The binder, an antibody Fv, covers a surface of β-strands and an adjoining loop on large ribosomal subunit protein bL21 from the Patescibacteria group. All structures and binding effects described here are computed, and none has been measured.

Target sequence: MKNFAVVRLAGKQHLVSEDDTLVVDGQLASANDTITLSEVLLLVRGDNCQVGTPLVGGASVQAKILSSGKGVKIDVSKFKAKSRYRRKMGFRPIKTTLKIGKIDSQ

Starting design: VH: QVQLVQSGAEVKKPGSSVKVSCKASGGFQSPDRFSWVRQAPGQGLEYLGEVVHGFDEINYNKKFKGRVTITADKSTSTAYMELSSLRSEDTAVYYCARLLANQRLGDPAEMYWGQGTMVTVSS VL: DVVMTQSPLSLPVTLGQPASISCRSSQSLVDGIGVSHLNWFQQRPGQSPRRLIYKVSNRASGVPDRFSGSGSGTDFTLKISRVEAEDVGVYYCMQDLQTPYTFGQGTKLEIK

Modelled complex:
Amino acid sequence: MKNFAVVRLAGKQHLVSEDDTLVVDGQLASANDTITLSEVLLLVRGDNCQVGTPLVGGASVQAKILSSGKGVKIDVSKFKAKSRYRRKMGFRPIKTTLKIGKIDSQ
Amino acid sequence: QVQLVQSGAEVKKPGSSVKVSCKASGGFQSPDRFSWVRQAPGQGLEYLGEVVHGFDEINYNKKFKGRVTITADKSTSTAYMELSSLRSEDTAVYYCARLLANQRLGDPAEMYWGQGTMVTVSS
Amino acid sequence: DVVMTQSPLSLPVTLGQPASISCRSSQSLVDGIGVSHLNWFQQRPGQSPRRLIYKVSNRASGVPDRFSGSGSGTDFTLKISRVEAEDVGVYYCMQDLQTPYTFGQGTKLEIK
Repeated sequence: MKNFAVVRLAGKQHLVSEDDTLVVDGQLASANDTITLSEVLLLVRGDNCQVGTPLVGGASVQAKILSSGKGVKIDVSKFKAKSRYRRKMGFRPIKTTLKIGKIDSQ
Repeated sequence: QVQLVQSGAEVKKPGSSVKVSCKASGGFQSPDRFSWVRQAPGQGLEYLGEVVHGFDEINYNKKFKGRVTITADKSTSTAYMELSSLRSEDTAVYYCARLLANQRLGDPAEMYWGQGTMVTVSS
Repeated sequence: DVVMTQSPLSLPVTLGQPASISCRSSQSLVDGIGVSHLNWFQQRPGQSPRRLIYKVSNRASGVPDRFSGSGSGTDFTLKISRVEAEDVGVYYCMQDLQTPYTFGQGTKLEIK
């Protein structure tokens, strides 16, 4: 049974298990970088569940950046977007794809 | 101080195997990255492969696929590289290198190298 | 594999003068957020390599500010503003965007 956790990342909560691939909005790090996600709100290992107040102390989630960059261009013309917004930039939010590694507890 | 201490020089016959160790003082830190690089006498540097501690995947240079095995033992804080079916062209100094993980956005990654292990393959 | 090509391969320099080493990659080293994954290493005679520069222009800890890196995409340069005797050795560029990571052939810097 894989461990899982809820992490706060890029302003959102994400439910992750070891070996998951996760896509988030925003830029975190460069391709191939490894990072530690320390904002863990919930940690479950087997039957053991630790709920953060607000964070689970000593818990961390390892992640590796698989890719990061501008995503698919979003056609904003359907929303009667303000003309300055539509004219100045095709809206392409940055997406980051992560590989989730070990979920640790101290 | 972080140090990487490699096993001693080895002389091997063609067709045999060699296993080089690389011990990390201060223990492994997850998710550290350990790379293996070699340098034949008078030649440049060549990447063999790497392991990222905390992930199961081991990345090998395809040139050496099937002959290189990279492992790590967390309990002894030691990374290993084994090269099988040795040939004279495998005569080289073998280095391990440790890239400490980027702990947060913008932090510089620290990199350390072992002292190198001379492997000589001769008949 | 990404091929890294350095020039010159041999670089005799007078003490106190500047030195410049070029590195070209066969493919762009730019990731999806605009970061180029180009490193420079120094190997002094009889020693292990050490990293001088990472991600094009960032000096590693303990590297003197006379070393600087520049470039983008496929063309990169390492500069030494004033060569000192301790700078003798071989310099390698290296890309770490795609596995296998690959090195340039090396540039041997010598004092005339």

Residues are numbered sequentially along each chain, without an antibody numbering scheme. Each step makes one replacement in the current lead, the best design so far, which at first is the starting design.

Heavy-chain p.Gly54Ile, in CDR-H2, is predicted to compromise affinity for the target. The glycine forms a backbone-to-backbone hydrogen bond with target Lys102, whereas the isoleucine variant cannot be placed reliably. Such a close approach of two backbones may leave little room for a branched side chain.

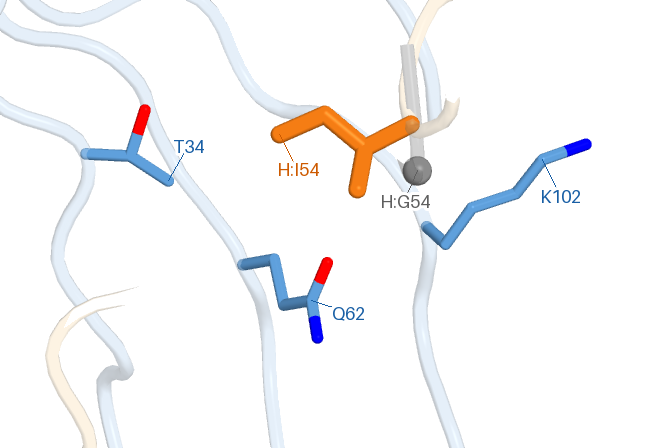
Heavy-chain p.Gly54Ile, with the old residue in gray, the new in orange, and target Thr34, Gln62 and Lys102 in blue. The close-ups each come from a single predicted structure, whose polar contacts are dashed; the text follows the consensus of the predictions, so the two can differ.

For predicted binding, heavy-chain p.Gly54Tyr is harmful. The glycine's bond to target Lys102 again gives way to an uncertain binding arrangement. Since aromatic and aliphatic replacements both fare worse, the position probably depends on glycine's small size or backbone freedom.

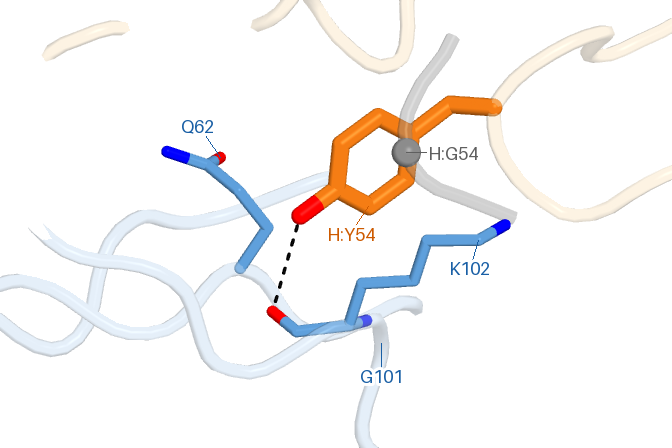
Heavy-chain p.Gly54Tyr beside target Gln62, Gly101 and Lys102.

Light-chain p.Val35Ile, in CDR-L1, is expected to leave the binder sticking to the target much as before. Both residues only graze target Ser30, so the extra carbon has little to engage. Valine stays.

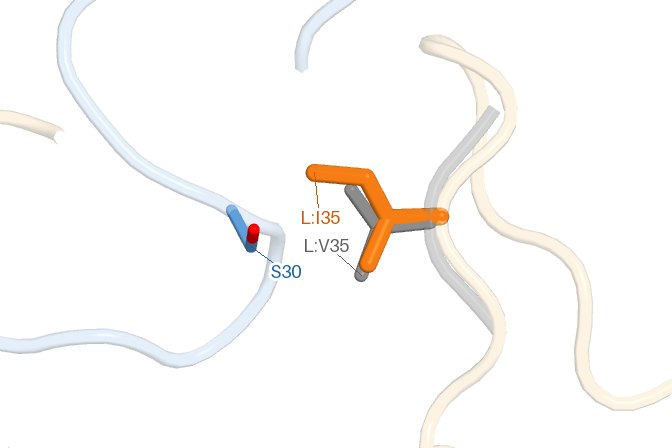
Light-chain p.Val35Ile near target Ser30.

Light-chain p.Gly32's neighbor in CDR-L1, His37, is changed next: p.His37Val renders the binder less potent in modeled binding. Histidine rests against target Ala31, and the valine variant has no dependable placement. A shorter side chain may be unable to reach the target loop as the ring does.

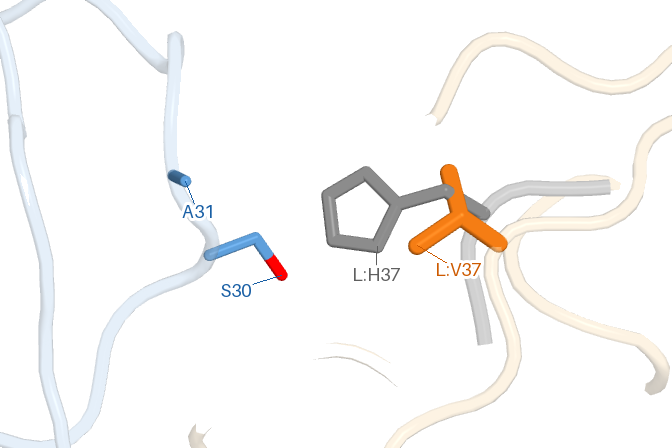
Light-chain p.His37Val with target Ser30 and Ala31.

When heavy-chain p.Pro31Ala is modeled, the complex is stabilized, and the variant becomes the current lead. This CDR-H1 residue keeps its backbone hydrogen bond to target Thr34 and still lies against target Thr34 and Gln62. The contacts do not explain the gain, although removing the proline ring may let the backbone settle more comfortably.

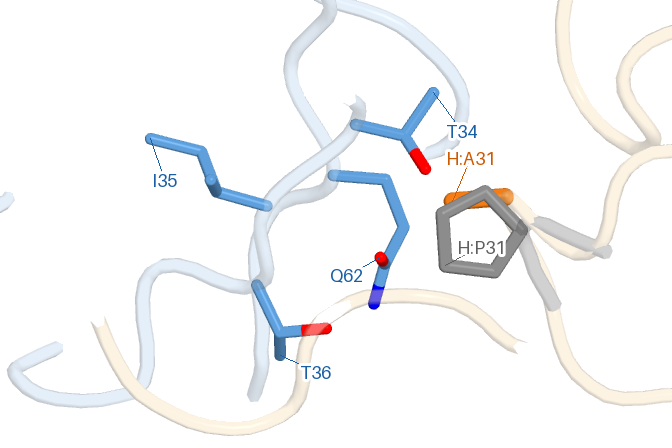
Heavy-chain p.Pro31Ala with target Thr34, Ile35, Thr36 and Gln62.

Once heavy-chain p.Glu57Thr is made, the binder is predicted to grip far more loosely than the current lead. This CDR-H2 glutamate forms a salt bridge with target Lys64 in the starting design but only brushes it in the current lead. The threonine variant's placement is uncertain. Lost reach and charge may contribute, but so light a contact does not fully explain so large a drop.

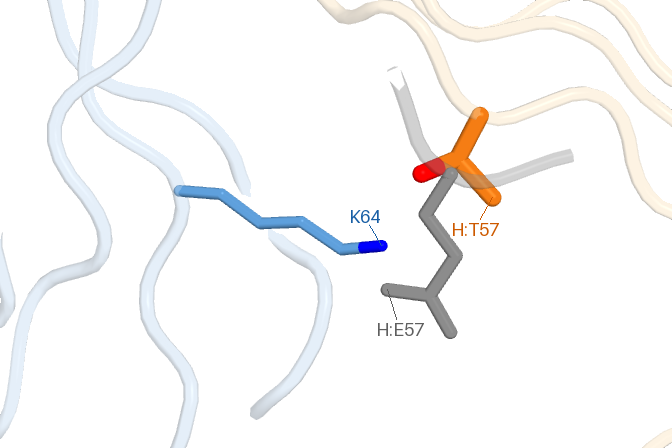
Heavy-chain p.Glu57Thr near target Lys64.

Heavy-chain p.Phe55Tyr severely compromises predicted affinity. The CDR-H2 phenylalanine lies across two target strands, meeting Gln62, Ala63 and Lys64 on one and Lys99, Ile100 and Gly101 on the other. No trustworthy complex emerges with tyrosine, which suggests that this patch cannot accommodate the added polar hydroxyl.

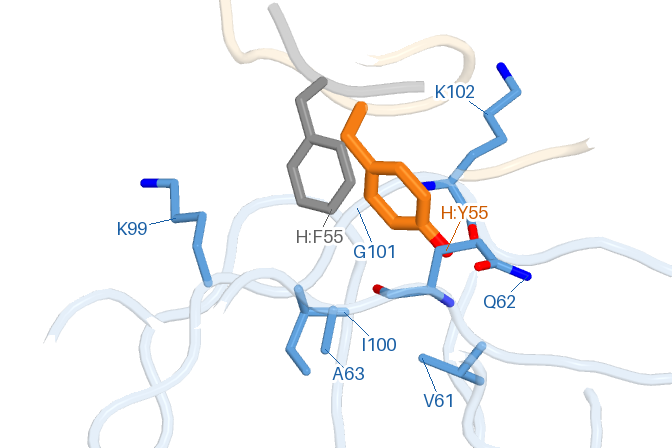
Heavy-chain p.Phe55Tyr laid onto the earlier design's pose, with target Gln62, Ala63, Lys99 and Gly101.

For modeled binding, heavy-chain p.Arg33Gln is detrimental. The CDR-H1 arginine donates a hydrogen bond to the backbone of target Asn32, while the glutamine variant cannot be positioned with certainty. Glutamine can also donate hydrogen bonds, but it is shorter and uncharged and may not sustain this one.

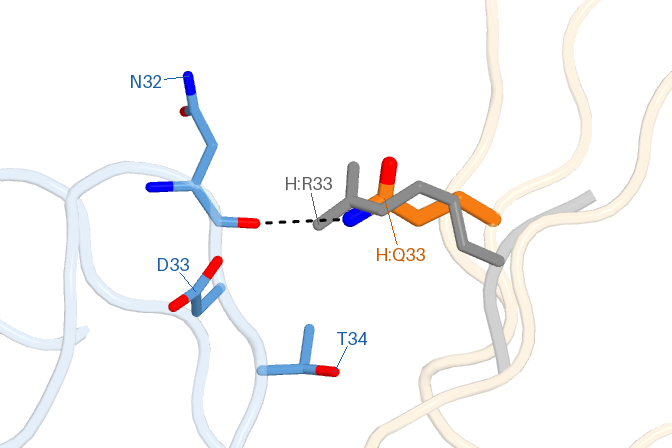
Heavy-chain p.Arg33Gln with target Asn32, Asp33 and Thr34.

Put simply, heavy-chain p.Phe55Val is predicted to make the binder stick far less tightly. The ring spanning target Gln62 to Lys64 and Lys99 to Gly101 is removed, and the binding arrangement becomes unclear. Taken with the tyrosine result, this points to a need for a side chain that is both broad and nonpolar.

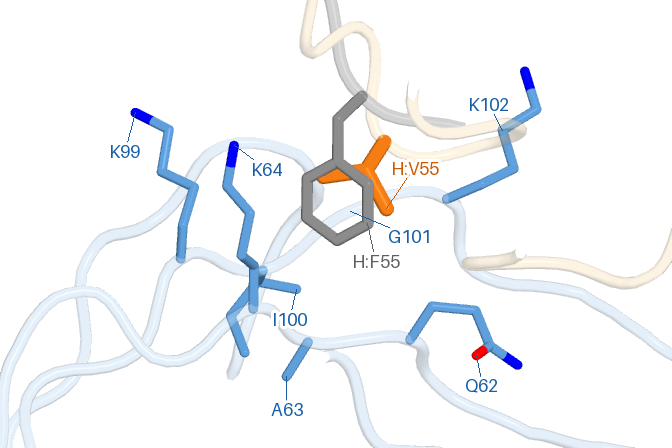
Heavy-chain p.Phe55Val laid onto the earlier design's pose, with target Gln62 to Lys64 and Lys99 to Lys102.

Heavy-chain p.Ala31Ile renders the design a weaker predicted binder. Alanine sits against target Thr34 and Gln62, with a backbone hydrogen bond to the former, but isoleucine yields no reliable complex. Alanine outranks both proline and isoleucine, so a small side chain seems to fit best.

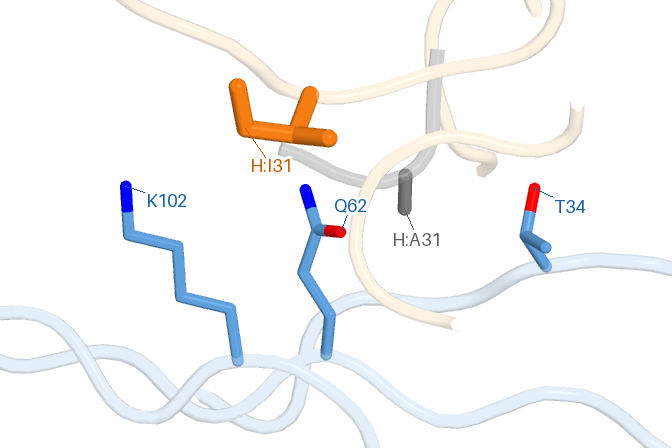
Heavy-chain p.Ala31Ile with target Thr34, Gln62 and Lys102.

When light-chain p.Gly32Glu is modeled, the complex gains stability, and the replacement is carried forward. In CDR-L1, glycine skims target Ser68, Gly69 and Lys70, and glutamate touches target Ala31 and Leu66 to Ser68 just as lightly. Elsewhere, heavy-chain Ala101 and Asn102 come to rest on target Ile35, while heavy-chain Leu105 leaves target Leu28. Light-chain Asp31 shifts its hydrogen bond from target Ala31 to Ser30, and heavy-chain Asp56 is no longer near the like charge of target Asp19. The benefit may come from this wider resettling.

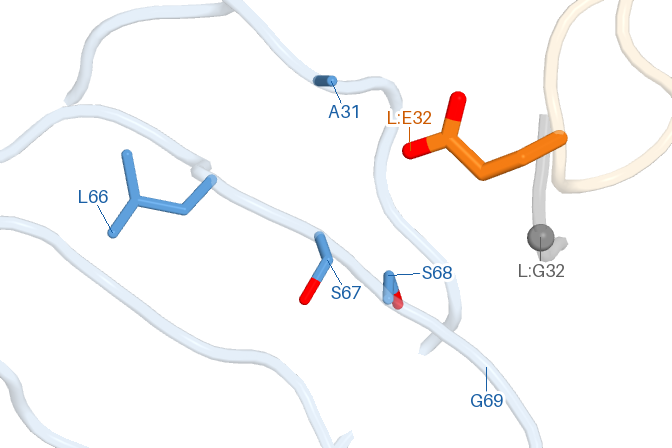
Light-chain p.Gly32Glu with target Ala31 and Leu66 to Gly69.

With heavy-chain p.Ala101Lys, the binder is expected to grip much more loosely than the current lead. The CDR-H3 alanine nestles against target Thr34 and Ile35, whereas lysine scarcely reaches Thr34. Heavy-chain Asn102 loses its contact with target Ile35, heavy-chain Ser30 its hydrogen bond to target Asp104, and light-chain Ile33 its contact with target Leu28. New contacts, including heavy-chain Leu105 with target Leu28, do not compensate. A long, charged side chain probably fits poorly against this strand.

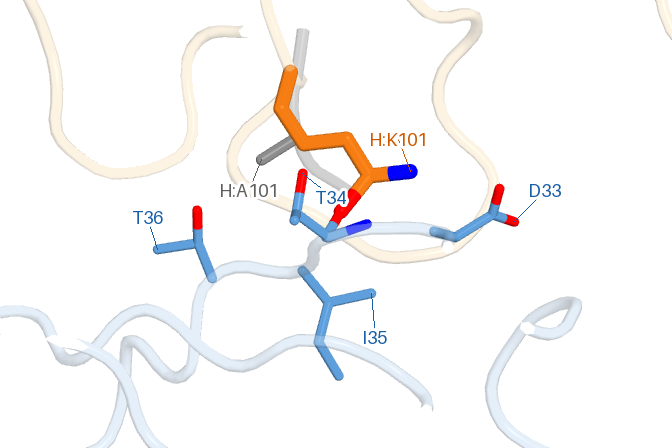
Heavy-chain p.Ala101Lys beside target Asp33 to Thr36.

Light-chain p.Glu32Gln spares predicted affinity. Glutamine makes the same glancing contacts with target Ala31 and Leu66 to Ser68, suggesting that the advantage over glycine does not require a negative charge. The current lead keeps glutamate.

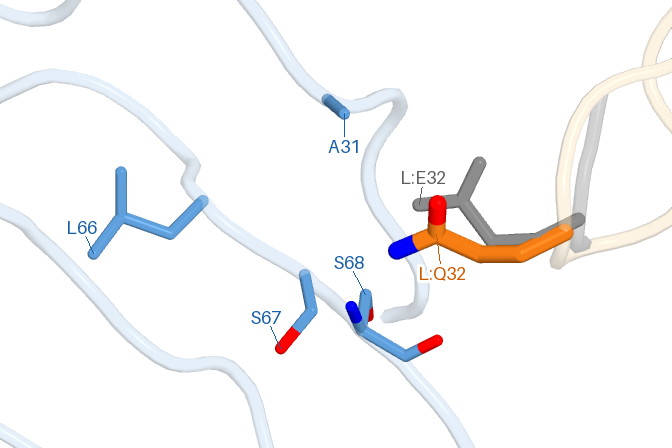
Light-chain p.Glu32Gln with target Ala31, Leu66, Ser67 and Ser68.

For computed binding, light-chain p.Val35Leu is inconsequential, and valine is retained. Either residue makes only marginal contact with target Ser30. The salt bridge from light-chain Lys55 to target Asp33 disappears without evident cost, so it may contribute little.

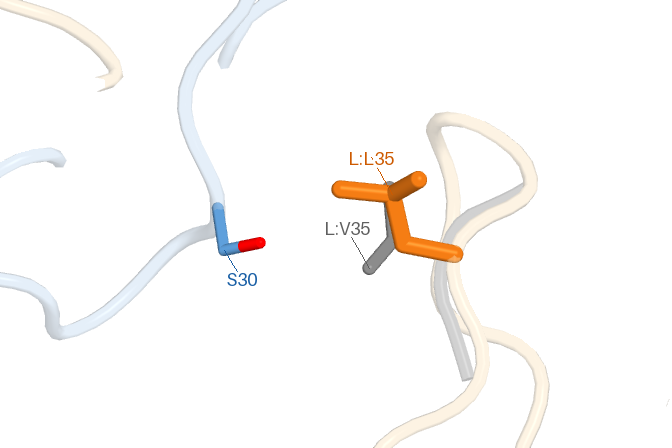
Light-chain p.Val35Leu near target Ser30.

Heavy-chain p.Asn102Pro is predicted to make the binder stick far more tightly, and the variant becomes the current lead. The CDR-H3 asparagine forms backbone-to-backbone hydrogen bonds with target Thr34 and Thr36 and leans on target Ile35. Proline, which lacks a backbone NH, keeps only the Thr36 bond. However, the backbones of heavy-chain Ala31 and His53 gain hydrogen bonds to target Gln62 and Lys102, respectively, and heavy-chain Gln103 gains one to target Ser38. Proline may hold the loop in a shape that seats the heavy chain better.

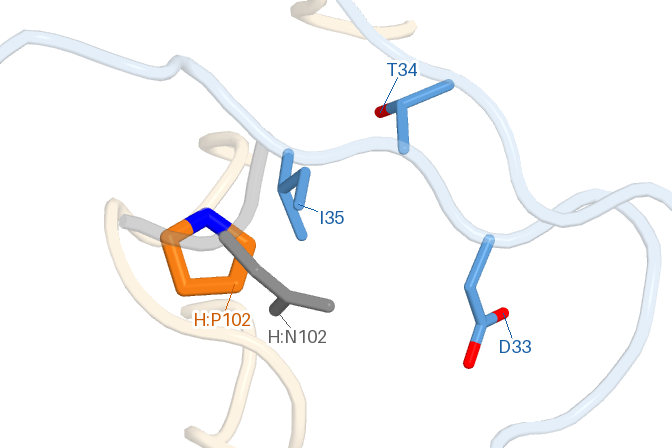
Heavy-chain p.Asn102Pro with target Asp33, Thr34 and Ile35.

Heavy-chain p.His53Glu renders the binder far less potent in predicted binding. The CDR-H2 histidine bonds through its backbone to target Lys102, but glutamate holds no consistent target contact despite its complementary charge. Heavy-chain Gln29 loses contact with target Thr36, and heavy-chain Ala31 loses its bond to target Gln62. A new salt bridge from heavy-chain Lys74 to target Asp104 does not make up the difference. Histidine may help maintain the local loop shape.

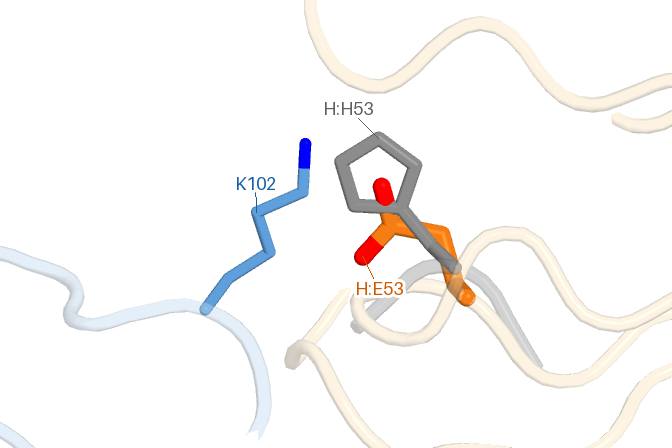
Heavy-chain p.His53Glu near target Lys102.

When heavy-chain p.Glu57Asp is modeled, the complex is destabilized. The salt bridge with target Lys64 persists, but target Lys102 loses its hydrogen bonds with heavy-chain His53 and Gly54 and its salt bridge with heavy-chain Asp56. The shorter acid may displace CDR-H2 as it reaches its partner. Together with the threonine result, this suggests that both length and charge matter.

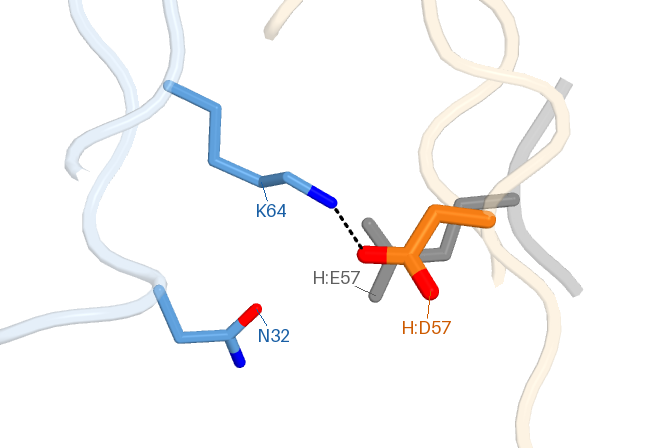
Heavy-chain p.Glu57Asp with target Asn32 and Lys64.

The best design overall combines heavy-chain p.Pro31Ala and p.Asn102Pro with light-chain p.Gly32Glu. Its predicted binding is far better than that of the starting design, and its interface is modeled with confidence.

Final design: VH: QVQLVQSGAEVKKPGSSVKVSCKASGGFQSADRFSWVRQAPGQGLEYLGEVVHGFDEINYNKKFKGRVTITADKSTSTAYMELSSLRSEDTAVYYCARLLAPQRLGDPAEMYWGQGTMVTVSS VL: DVVMTQSPLSLPVTLGQPASISCRSSQSLVDEIGVSHLNWFQQRPGQSPRRLIYKVSNRASGVPDRFSGSGSGTDFTLKISRVEAEDVGVYYCMQDLQTPYTFGQGTKLEIK

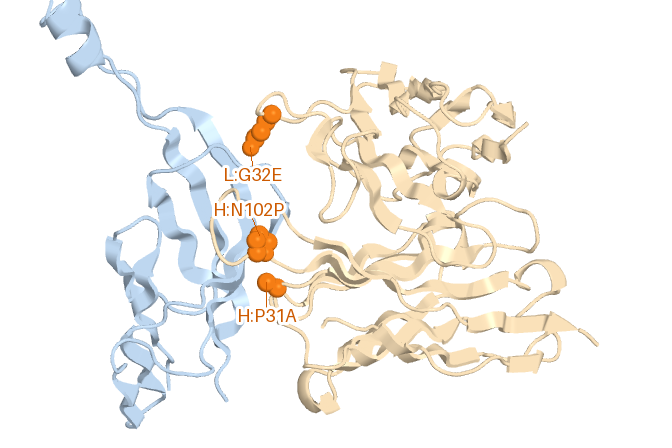
The final complex, with the target in pale blue, the binder in pale orange, and side chains that differ from the start as orange spheres.

The predictions favor a binder whose heavy-chain loops lie close along the target strands. In CDR-H2, that means a nonpolar phenylalanine ring at 55, histidine at 53 and glycine at 54 for backbone bonds to target Lys102, and the full reach of glutamate at 57 toward target Lys64. Elsewhere on the heavy chain, they favor small alanines at 31 and 101 beside target Thr34, arginine at 33 for the backbone of target Asn32, and proline at 102 beside target Thr36.

On the light chain, they favor histidine at 37 and glutamate or glutamine over glycine at 32, while 35 accepts valine, isoleucine or leucine. The heavy-chain changes they argue against are bulk at 31, 54 or 101, a hydroxyl or a missing ring at 55, glutamate at 53, and shorter side chains at 33 or 57.